Q: What is the starting design, and how does it sit on its target?

A: The target is a transcription regulatory protein, possibly a single domain of it: MSRTYSVRGLGSRILTHLSASPNNLAGIRSAIAADVQEGRAIWHCLGALIEDGLVDRSGPIYVITAEGLDALAVMDAGHPFTAATPGVRYFPRAAA

The binder is a nanobody, numbered sequentially along its chain: QVQLVESGGSLVQPGGSLRLSCAASGRTSSIYTMGWFRQAPGKEREFVAAIRWYRGSTNYADSAKGRFTLSRDNTKNTVYLQMNSLKPDDTAVYYCAAQERYSRSYSEESFAYWGQGTQVTVSS

Structure prediction before any mutation:
């Protein structure tokens, strides 16, 4: 089943932060985590964002993707974002 | 539900220009992407161009790059396909389509809503 990201959820907050500049895990935690438990949740959420193609990783640095910017734009407009369903195979014909 | 209505298809001479319009109505807040496909007689429907509804970024098939420009008017829920330097090979029924679920690709199967089509004929 595909994941849905809520408008003001942790995923949205991570994408907002990364849209301003790339950062490493410690930097992301320092910027947005309220406590140790939220700090752990950020690591798991980054994993989900990477799996969904919304964030990419280059060494220790996380970078928002074009797909992540699309998702953020949807959520900034006030709508939850549902990622593409994993396991559905797409064979692009002309674009992307 | 979303309804899509194309307009602007016409007969034009080679080298001419044409602007297609697609007006969206209904639950337009559920649209992730608006796109254009075309189908010439005896051929498969092929992708032409798409615009991400909220972000405004555009993507074009190779056959359209440099000649076609896709734009939108958010105040009217309308996208426009400006087609320049038209060739006989551009003769087709042009369909407006919309994605209701996000997809990284623009495959035909990822588009949930379709217009009825508008005929573009480029006569030699």
């Amino acid at each position: 089943m595909s994941r849905t990201y809520s408008v003001r959820g942790l995923g949205s907050r991570i994408l907002t932060h990364l849209s301003a500049s790339p950062n490493n895990l410690a930097g992301i935690r320092s910027a947005i985590a309220a406590d140790v438990q939220e700090g752990r949740a950020i690591w798991h959420c980054l994993g989900a964002l990477i799996e969904d193609g919304l964030v990419d990783r280059s060494g220790p640095i996380y970078v928002i993707t074009a797909e992540g910017l699309d998702a953020l734009a949807v959520m900034d407009a006030g709508h939850p974002f549902t990622a593409a369903t994993p396991g559905v195979r797409y064979f692009p014909r002309a674009a992307a | 539900q979303v309804q899509l209505v194309e307009s602007g298809g016409s007969l034009v001479q080679p080298g001419g220009s044409l602007r297609l319009s697609c007006a969206a109505s209904g639950r337009t807040s559920s649209i992730y992407t608006m796109g254009w496909f075309r189908q010439a007689p005896g051929k498969e429907r092929e992708f032409v161009a798409a615009i991400r509804w909220y972000r405004g970024s555009t993507n074009y098939a190779d056959s359209a790059k440099g000649r076609f420009t896709l734009s939108r008017d958010n105040t009217k829920n309308t996208v426009y396909l400006q087609m320049n330097s038209l060739k006989p090979d551009d003769t087709a029924v042009y369909y407006c389509a919309a994605q209701e679920r996000y997809s990284r690709s623009y495959s035909e199967e990822s588009f949930a809503y379709w217009g009825q089509g508008t005929q573009v004929t480029v006569s030699s």

All structures and outcomes here come from computational prediction, not measurement. The binder's CDR2 lies against a target helix carrying Glu67 and Asp70, while CDR1 reaches the following loop and CDR3 touches both.

Q: What do p.Arg104Lys and p.Ala112Arg do in CDR3? Arg104 rests against target Glu67, and Ala112 has no steady contact.

A: The pair ranks higher and is kept. Lys104 still meets Glu67, and Arg112 reaches target Tyr90. The pose shifts, bringing binder Tyr32, Arg101 and Glu109 to target Val74, Tyr90 and Arg89, respectively. The wider footprint probably helps, though neither substitution can be credited alone.

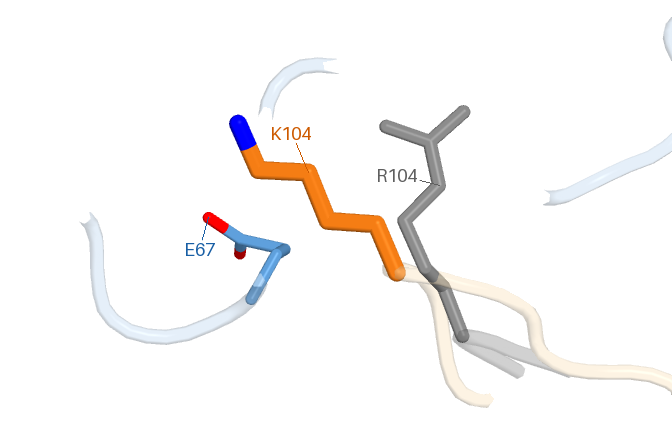
Position 104 for p.Arg104Lys, with the old side chain gray, the new orange and target Glu67 blue. The close-ups each come from a single predicted structure, whose polar contacts are dashed; the discussion ignores those that don't recur across predictions.

Q: And p.Tyr102Val with p.Lys104Thr? Both old residues touch target Glu67, and Tyr102 also contacts Phe81 and hydrogen-bonds to Asp70.

A: Computed binding falls sharply, with no reliable pose. The shorter side chains probably cannot span this acidic patch.

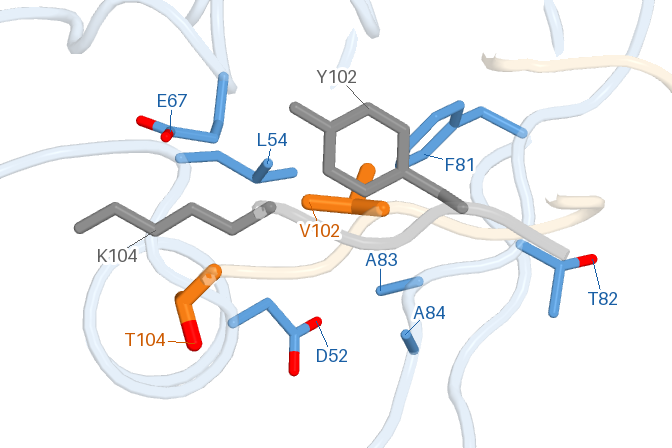
The p.Tyr102Val and p.Lys104Thr sites near target Glu67 and Phe81.

Q: What about p.Glu100Thr, at a CDR3 position without steady target contact?

A: It is predicted to be beneficial and is carried forward. Thr100 makes no steady contact either, so contacts do not explain the gain. Shedding negative charge may suit the acidic helix.

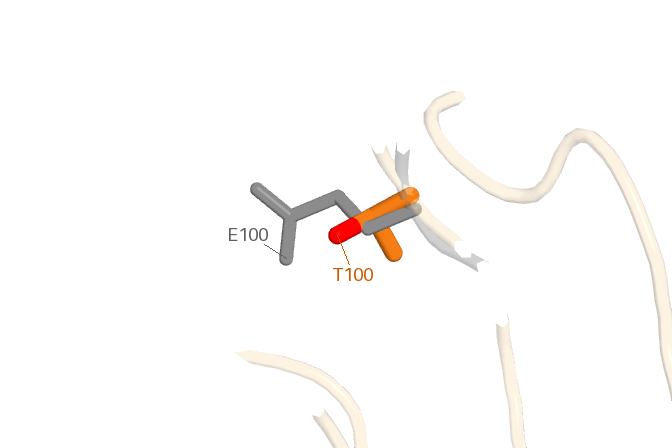
The p.Glu100Thr site, with no target residue close enough to draw.

Q: In CDR2, Tyr54 covers target Ala73, Val74 and Ala77 and hydrogen-bonds to His79. How does p.Tyr54Ile fare?

A: It ranks far lower, and its placement is uncertain. Isoleucine is hydrophobic but lacks the broad ring and hydroxyl that seem to suit this surface.

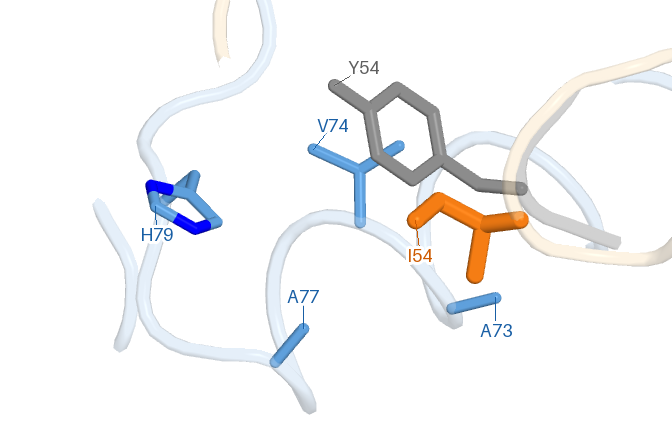
The p.Tyr54Ile site with target Ala73, Val74, Ala77 and His79.

Q: CDR3's Glu109 forms a salt bridge with target Arg89 and a backbone hydrogen bond with Tyr90. What follows from p.Glu109Tyr?

A: Computed binding goes up, and Tyr109 joins the best design so far. It keeps the backbone bond and lies against target Arg89 and Phe91. Aromatic packing apparently outweighs the lost salt bridge.

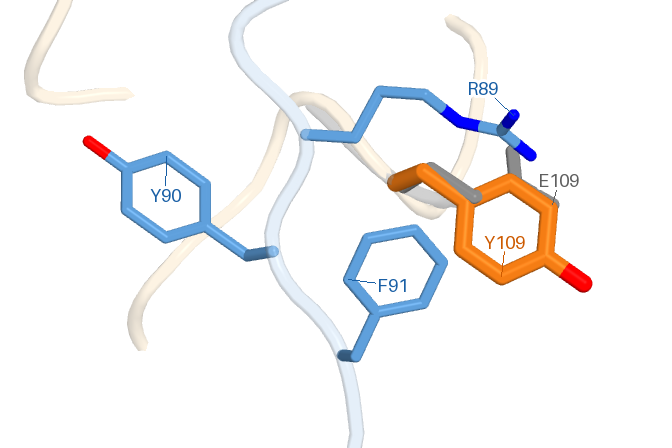
The p.Glu109Tyr site with target Arg89, Tyr90 and Phe91.

Q: What about p.Arg55Lys with p.Ser110Tyr? CDR2's Arg55 lies along target Leu69 and Ala73 and salt-bridges Asp70, while CDR3's Ser110 grazes Tyr90.

A: Together they are predicted to diminish binding greatly, leaving no dependable pose. Lysine's smaller charged tip or tyrosine's bulk could be responsible.

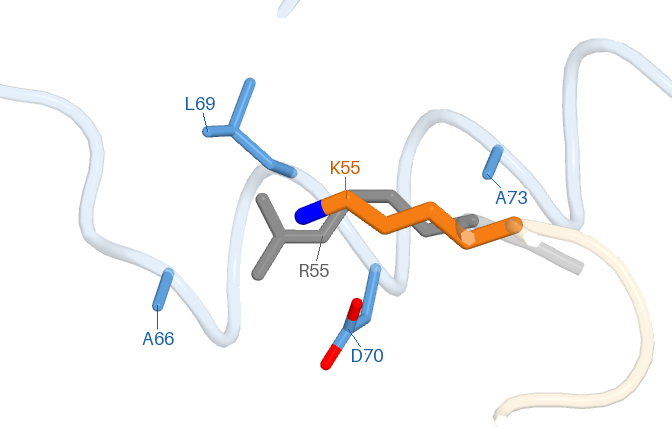
The p.Arg55Lys site with target Leu69, Asp70 and Ala73.

Q: And p.Arg55Ile alone, at that same contact with the helix?

A: It ranks far lower, with no convincing arrangement. Isoleucine cannot pair with target Asp70 and probably lacks the reach to cover its neighbors.

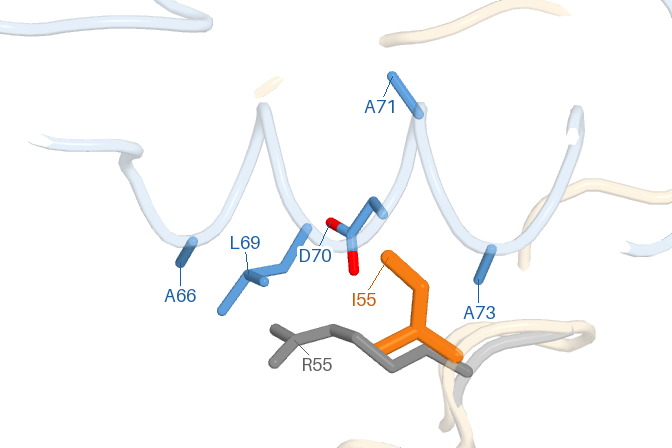
The p.Arg55Ile variant overlaid on the earlier pose, near target Leu69, Asp70 and Ala73.

Q: How does p.Tyr54Arg do, replacing the ring that spans target Ala73 to His79?

A: It is predicted to be strongly deleterious, and the pose is unresolved. A flexible, charged chain seems a poor cover for this largely nonpolar patch.

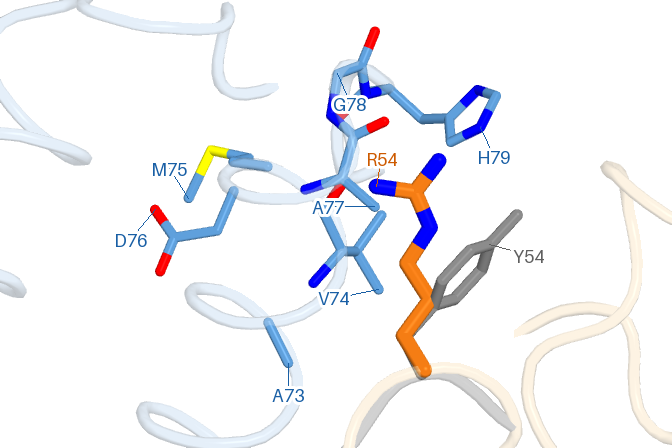
The p.Tyr54Arg variant overlaid on the earlier pose, near target Val74, Ala77 and His79.

Q: The substitution p.Tyr102Phe removes the hydroxyl from a residue that hydrogen-bonds to target Asp70. What happens?

A: Computed binding drops steeply. The ring still touches target Glu67 and Phe81 but loses Asp70. Binder Tyr54 also loses its hydrogen bond to target His79, and binder Arg55 leaves target Ala73, suggesting that the hydroxyl helps seat CDR2 too.

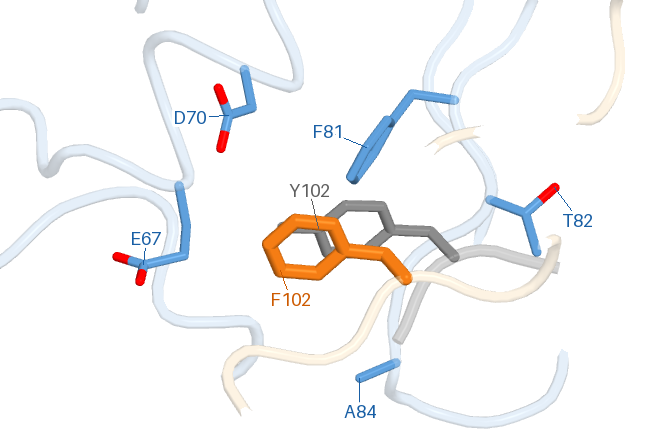
The p.Tyr102Phe site with target Glu67, Asp70 and Phe81.

Q: What of p.Ser57Trp in CDR2 with p.Ser110Asn? These serines only brush target Asp70 and Tyr90, respectively.

A: The pair ranks much lower. Trp57 finds no steady partner, and Asn110 skims target Val88 and Tyr90. Such small contact changes leave the loss unexplained.

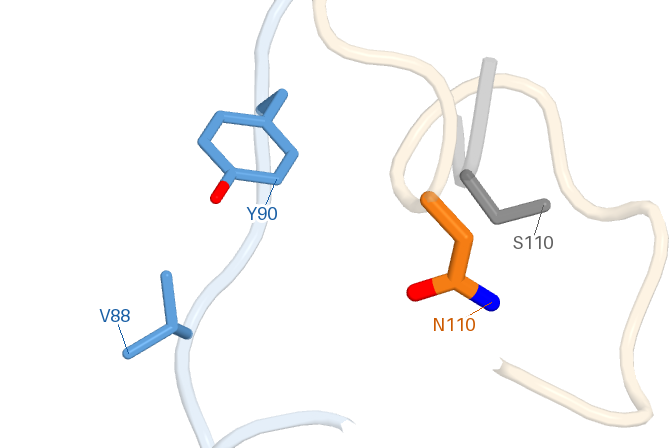
The p.Ser110Asn site with target Val88 and Tyr90.

Q: And p.Arg55Lys with p.Arg101Phe? Arg55 pairs with target Asp70, while CDR3's Arg101 leans on and hydrogen-bonds to Tyr90.

A: Predicted binding goes far down, without a trustworthy pose. Phenylalanine's side chain cannot make that hydrogen bond, but the lysine may also be responsible.

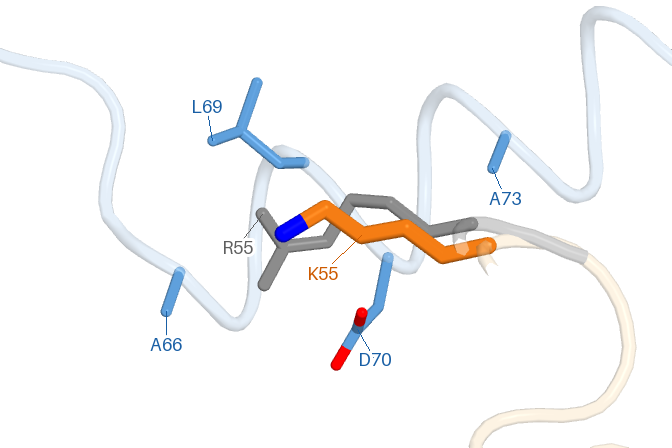
The p.Arg55Lys site beside target Leu69, Asp70 and Ala73.

Q: CDR2's Arg52 salt-bridges target Asp70, and Arg112 rests on target Tyr90. What do p.Arg52Tyr and p.Arg112Glu do?

A: They are predicted to be highly deleterious, and no clear pose emerges. Removing two positive charges and adding a negative one plausibly clashes with the acidic helix, though their shares cannot be separated.

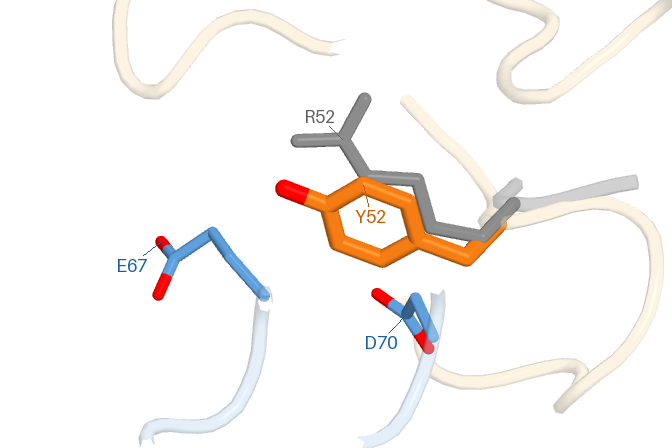
The p.Arg52Tyr site with target Glu67 and Asp70.

Q: In CDR1, Tyr32 touches target Val74 and Phe81 and hydrogen-bonds to the Thr82 backbone. What about p.Tyr32His?

A: It ranks far lower. His32 retains only Val74, probably because the smaller ring cannot reach the target loop.

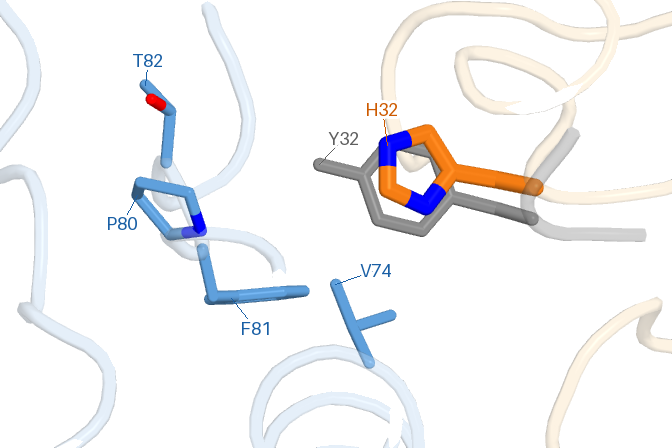
The p.Tyr32His site with target Val74, Phe81 and Thr82.

Q: How about p.Arg55Lys with p.Tyr109Phe? Arg55 meets target Asp70, and Tyr109 lies against Arg89 and Phe91.

A: Computed binding declines heavily, and the binder has no assured placement. Phenylalanine retains a ring, so suspicion falls on the recurring lysine, although this round cannot isolate it.

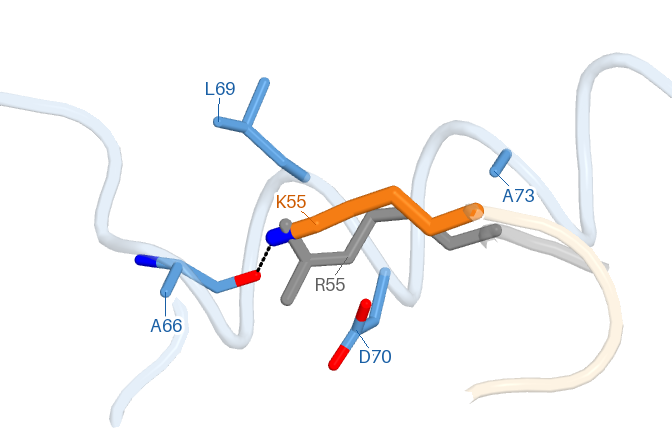
The p.Arg55Lys site near target Ala66, Leu69, Asp70 and Ala73.

Q: And p.Tyr102Lys with p.Lys104Ser, where both old residues contact target Glu67 and Tyr102 also reaches Asp70 and Phe81?

A: This ranks far below the best design so far, with an uncertain pose. Positive charge at 102 apparently cannot make up for losing both the tyrosine and Lys104.

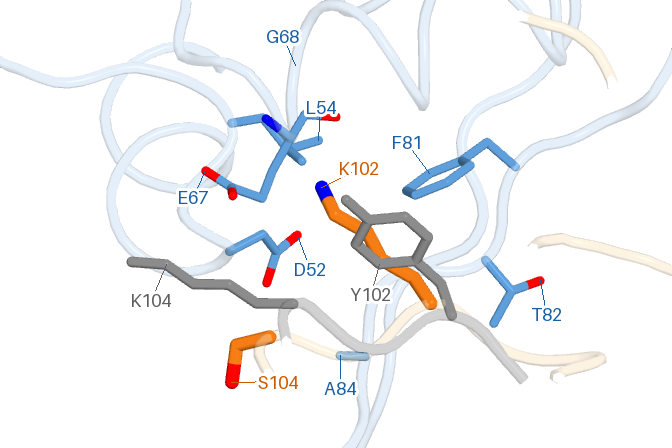
The p.Tyr102Lys and p.Lys104Ser variant overlaid on the earlier pose, near target Glu67 and Phe81.

Q: What do p.Tyr32Phe and p.Tyr109Met do? Tyr32 bonds to target Thr82's backbone, and Tyr109 covers Arg89 and Phe91.

A: They are predicted to diminish binding severely. Phe32 has no steady contact, and Met109 merely grazes target Tyr90, Phe91 and Pro92. The pose shifts, with binder Arg55 leaving target Ala73 and binder Arg112 leaving target Tyr90. Two anchors seem to loosen together.

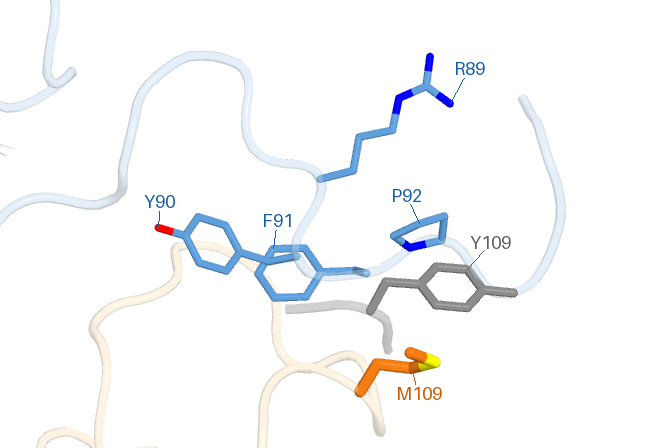
The p.Tyr109Met site with target Arg89, Tyr90, Phe91 and Pro92.

Q: What does p.Arg55Lys do by itself, given arginine's contacts with target Leu69, Asp70 and Ala73?

A: It ranks far lower. Lysine keeps Leu69 and the Asp70 salt bridge but loses Ala73. Arginine's length and flat guanidinium therefore seem to matter beyond charge, and this substitution could account for the losses in the pairs containing it.

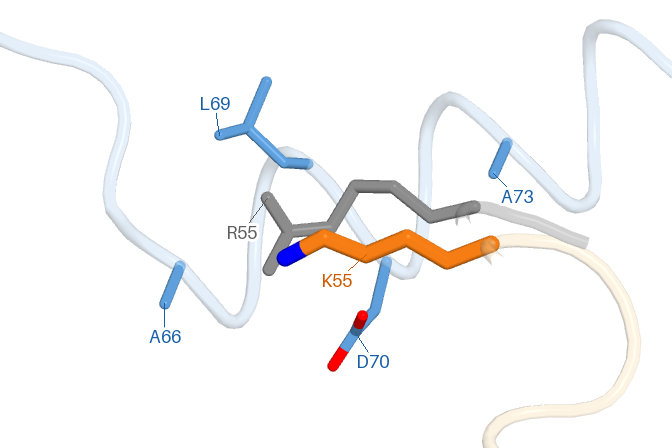
The p.Arg55Lys site alongside target Leu69, Asp70 and Ala73.

Q: CDR3's Ser103 lightly touches target Ala84. What about p.Ser103Thr?

A: Computed binding goes down. Threonine keeps the same faint contact, so the cause is unclear, though its branching might constrain the loop.

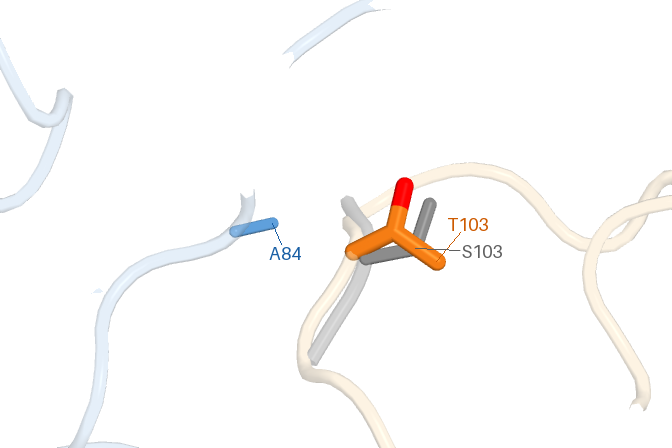
The p.Ser103Thr site with target Ala84.

Q: And p.Arg55Ile with p.Tyr102Leu, replacing two residues that bond to target Asp70?

A: The combination ranks much lower and yields no credible pose. Neither aliphatic side chain can bond to a carboxylate, which likely leaves Asp70 poorly satisfied.

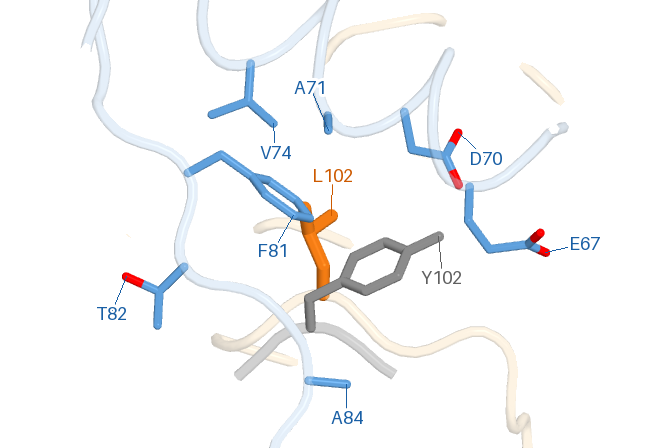
The p.Tyr102Leu site, with the variant overlaid on the earlier pose, near target Glu67, Asp70 and Phe81.

Q: Which design is best overall?

A: The one carrying p.Glu100Thr, p.Arg104Lys, p.Glu109Tyr and p.Ala112Arg ranks far higher than the start, with a confidently predicted interface: QVQLVESGGSLVQPGGSLRLSCAASGRTSSIYTMGWFRQAPGKEREFVAAIRWYRGSTNYADSAKGRFTLSRDNTKNTVYLQMNSLKPDDTAVYYCAAQTRYSKSYSEYSFRYWGQGTQVTVSS

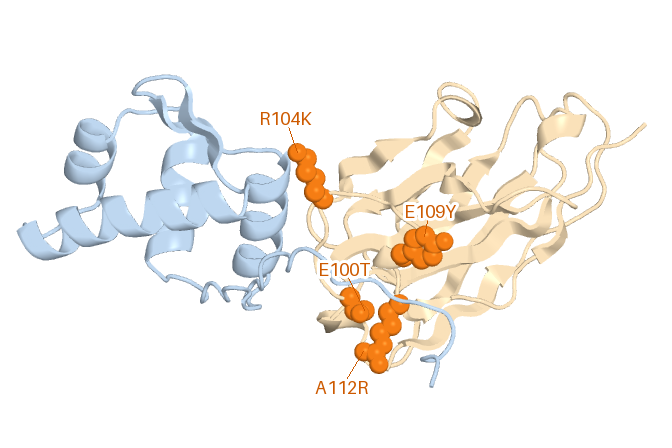
The final complex, with the target pale blue, the binder pale orange and the changed side chains as orange spheres.

Q: What does this target want from a binder?

A: The predictions favor surrounding target Asp70 with binder Arg52, Arg55 and the Tyr102 hydroxyl, with Lys104 beside target Glu67. They favor binder Tyr54 over the helix's nonpolar end and binder Tyr32 reaching target Phe81 and Thr82. On the target's Arg89 to Phe91 stretch, they prefer tyrosine to glutamate at binder position 109, with binder Arg101 and Arg112 against target Tyr90. The evidence for arginine at 52, 101 and 112 and lysine at 104 comes only from paired substitutions.

Away from the main contacts, they prefer threonine to glutamate at binder position 100 and serine to threonine at 103. They disfavor enlarging binder Ser57 and Ser110 together, and replacing Tyr32, Tyr54, Arg55 or Tyr102, where even a similar side chain can carry a large predicted cost.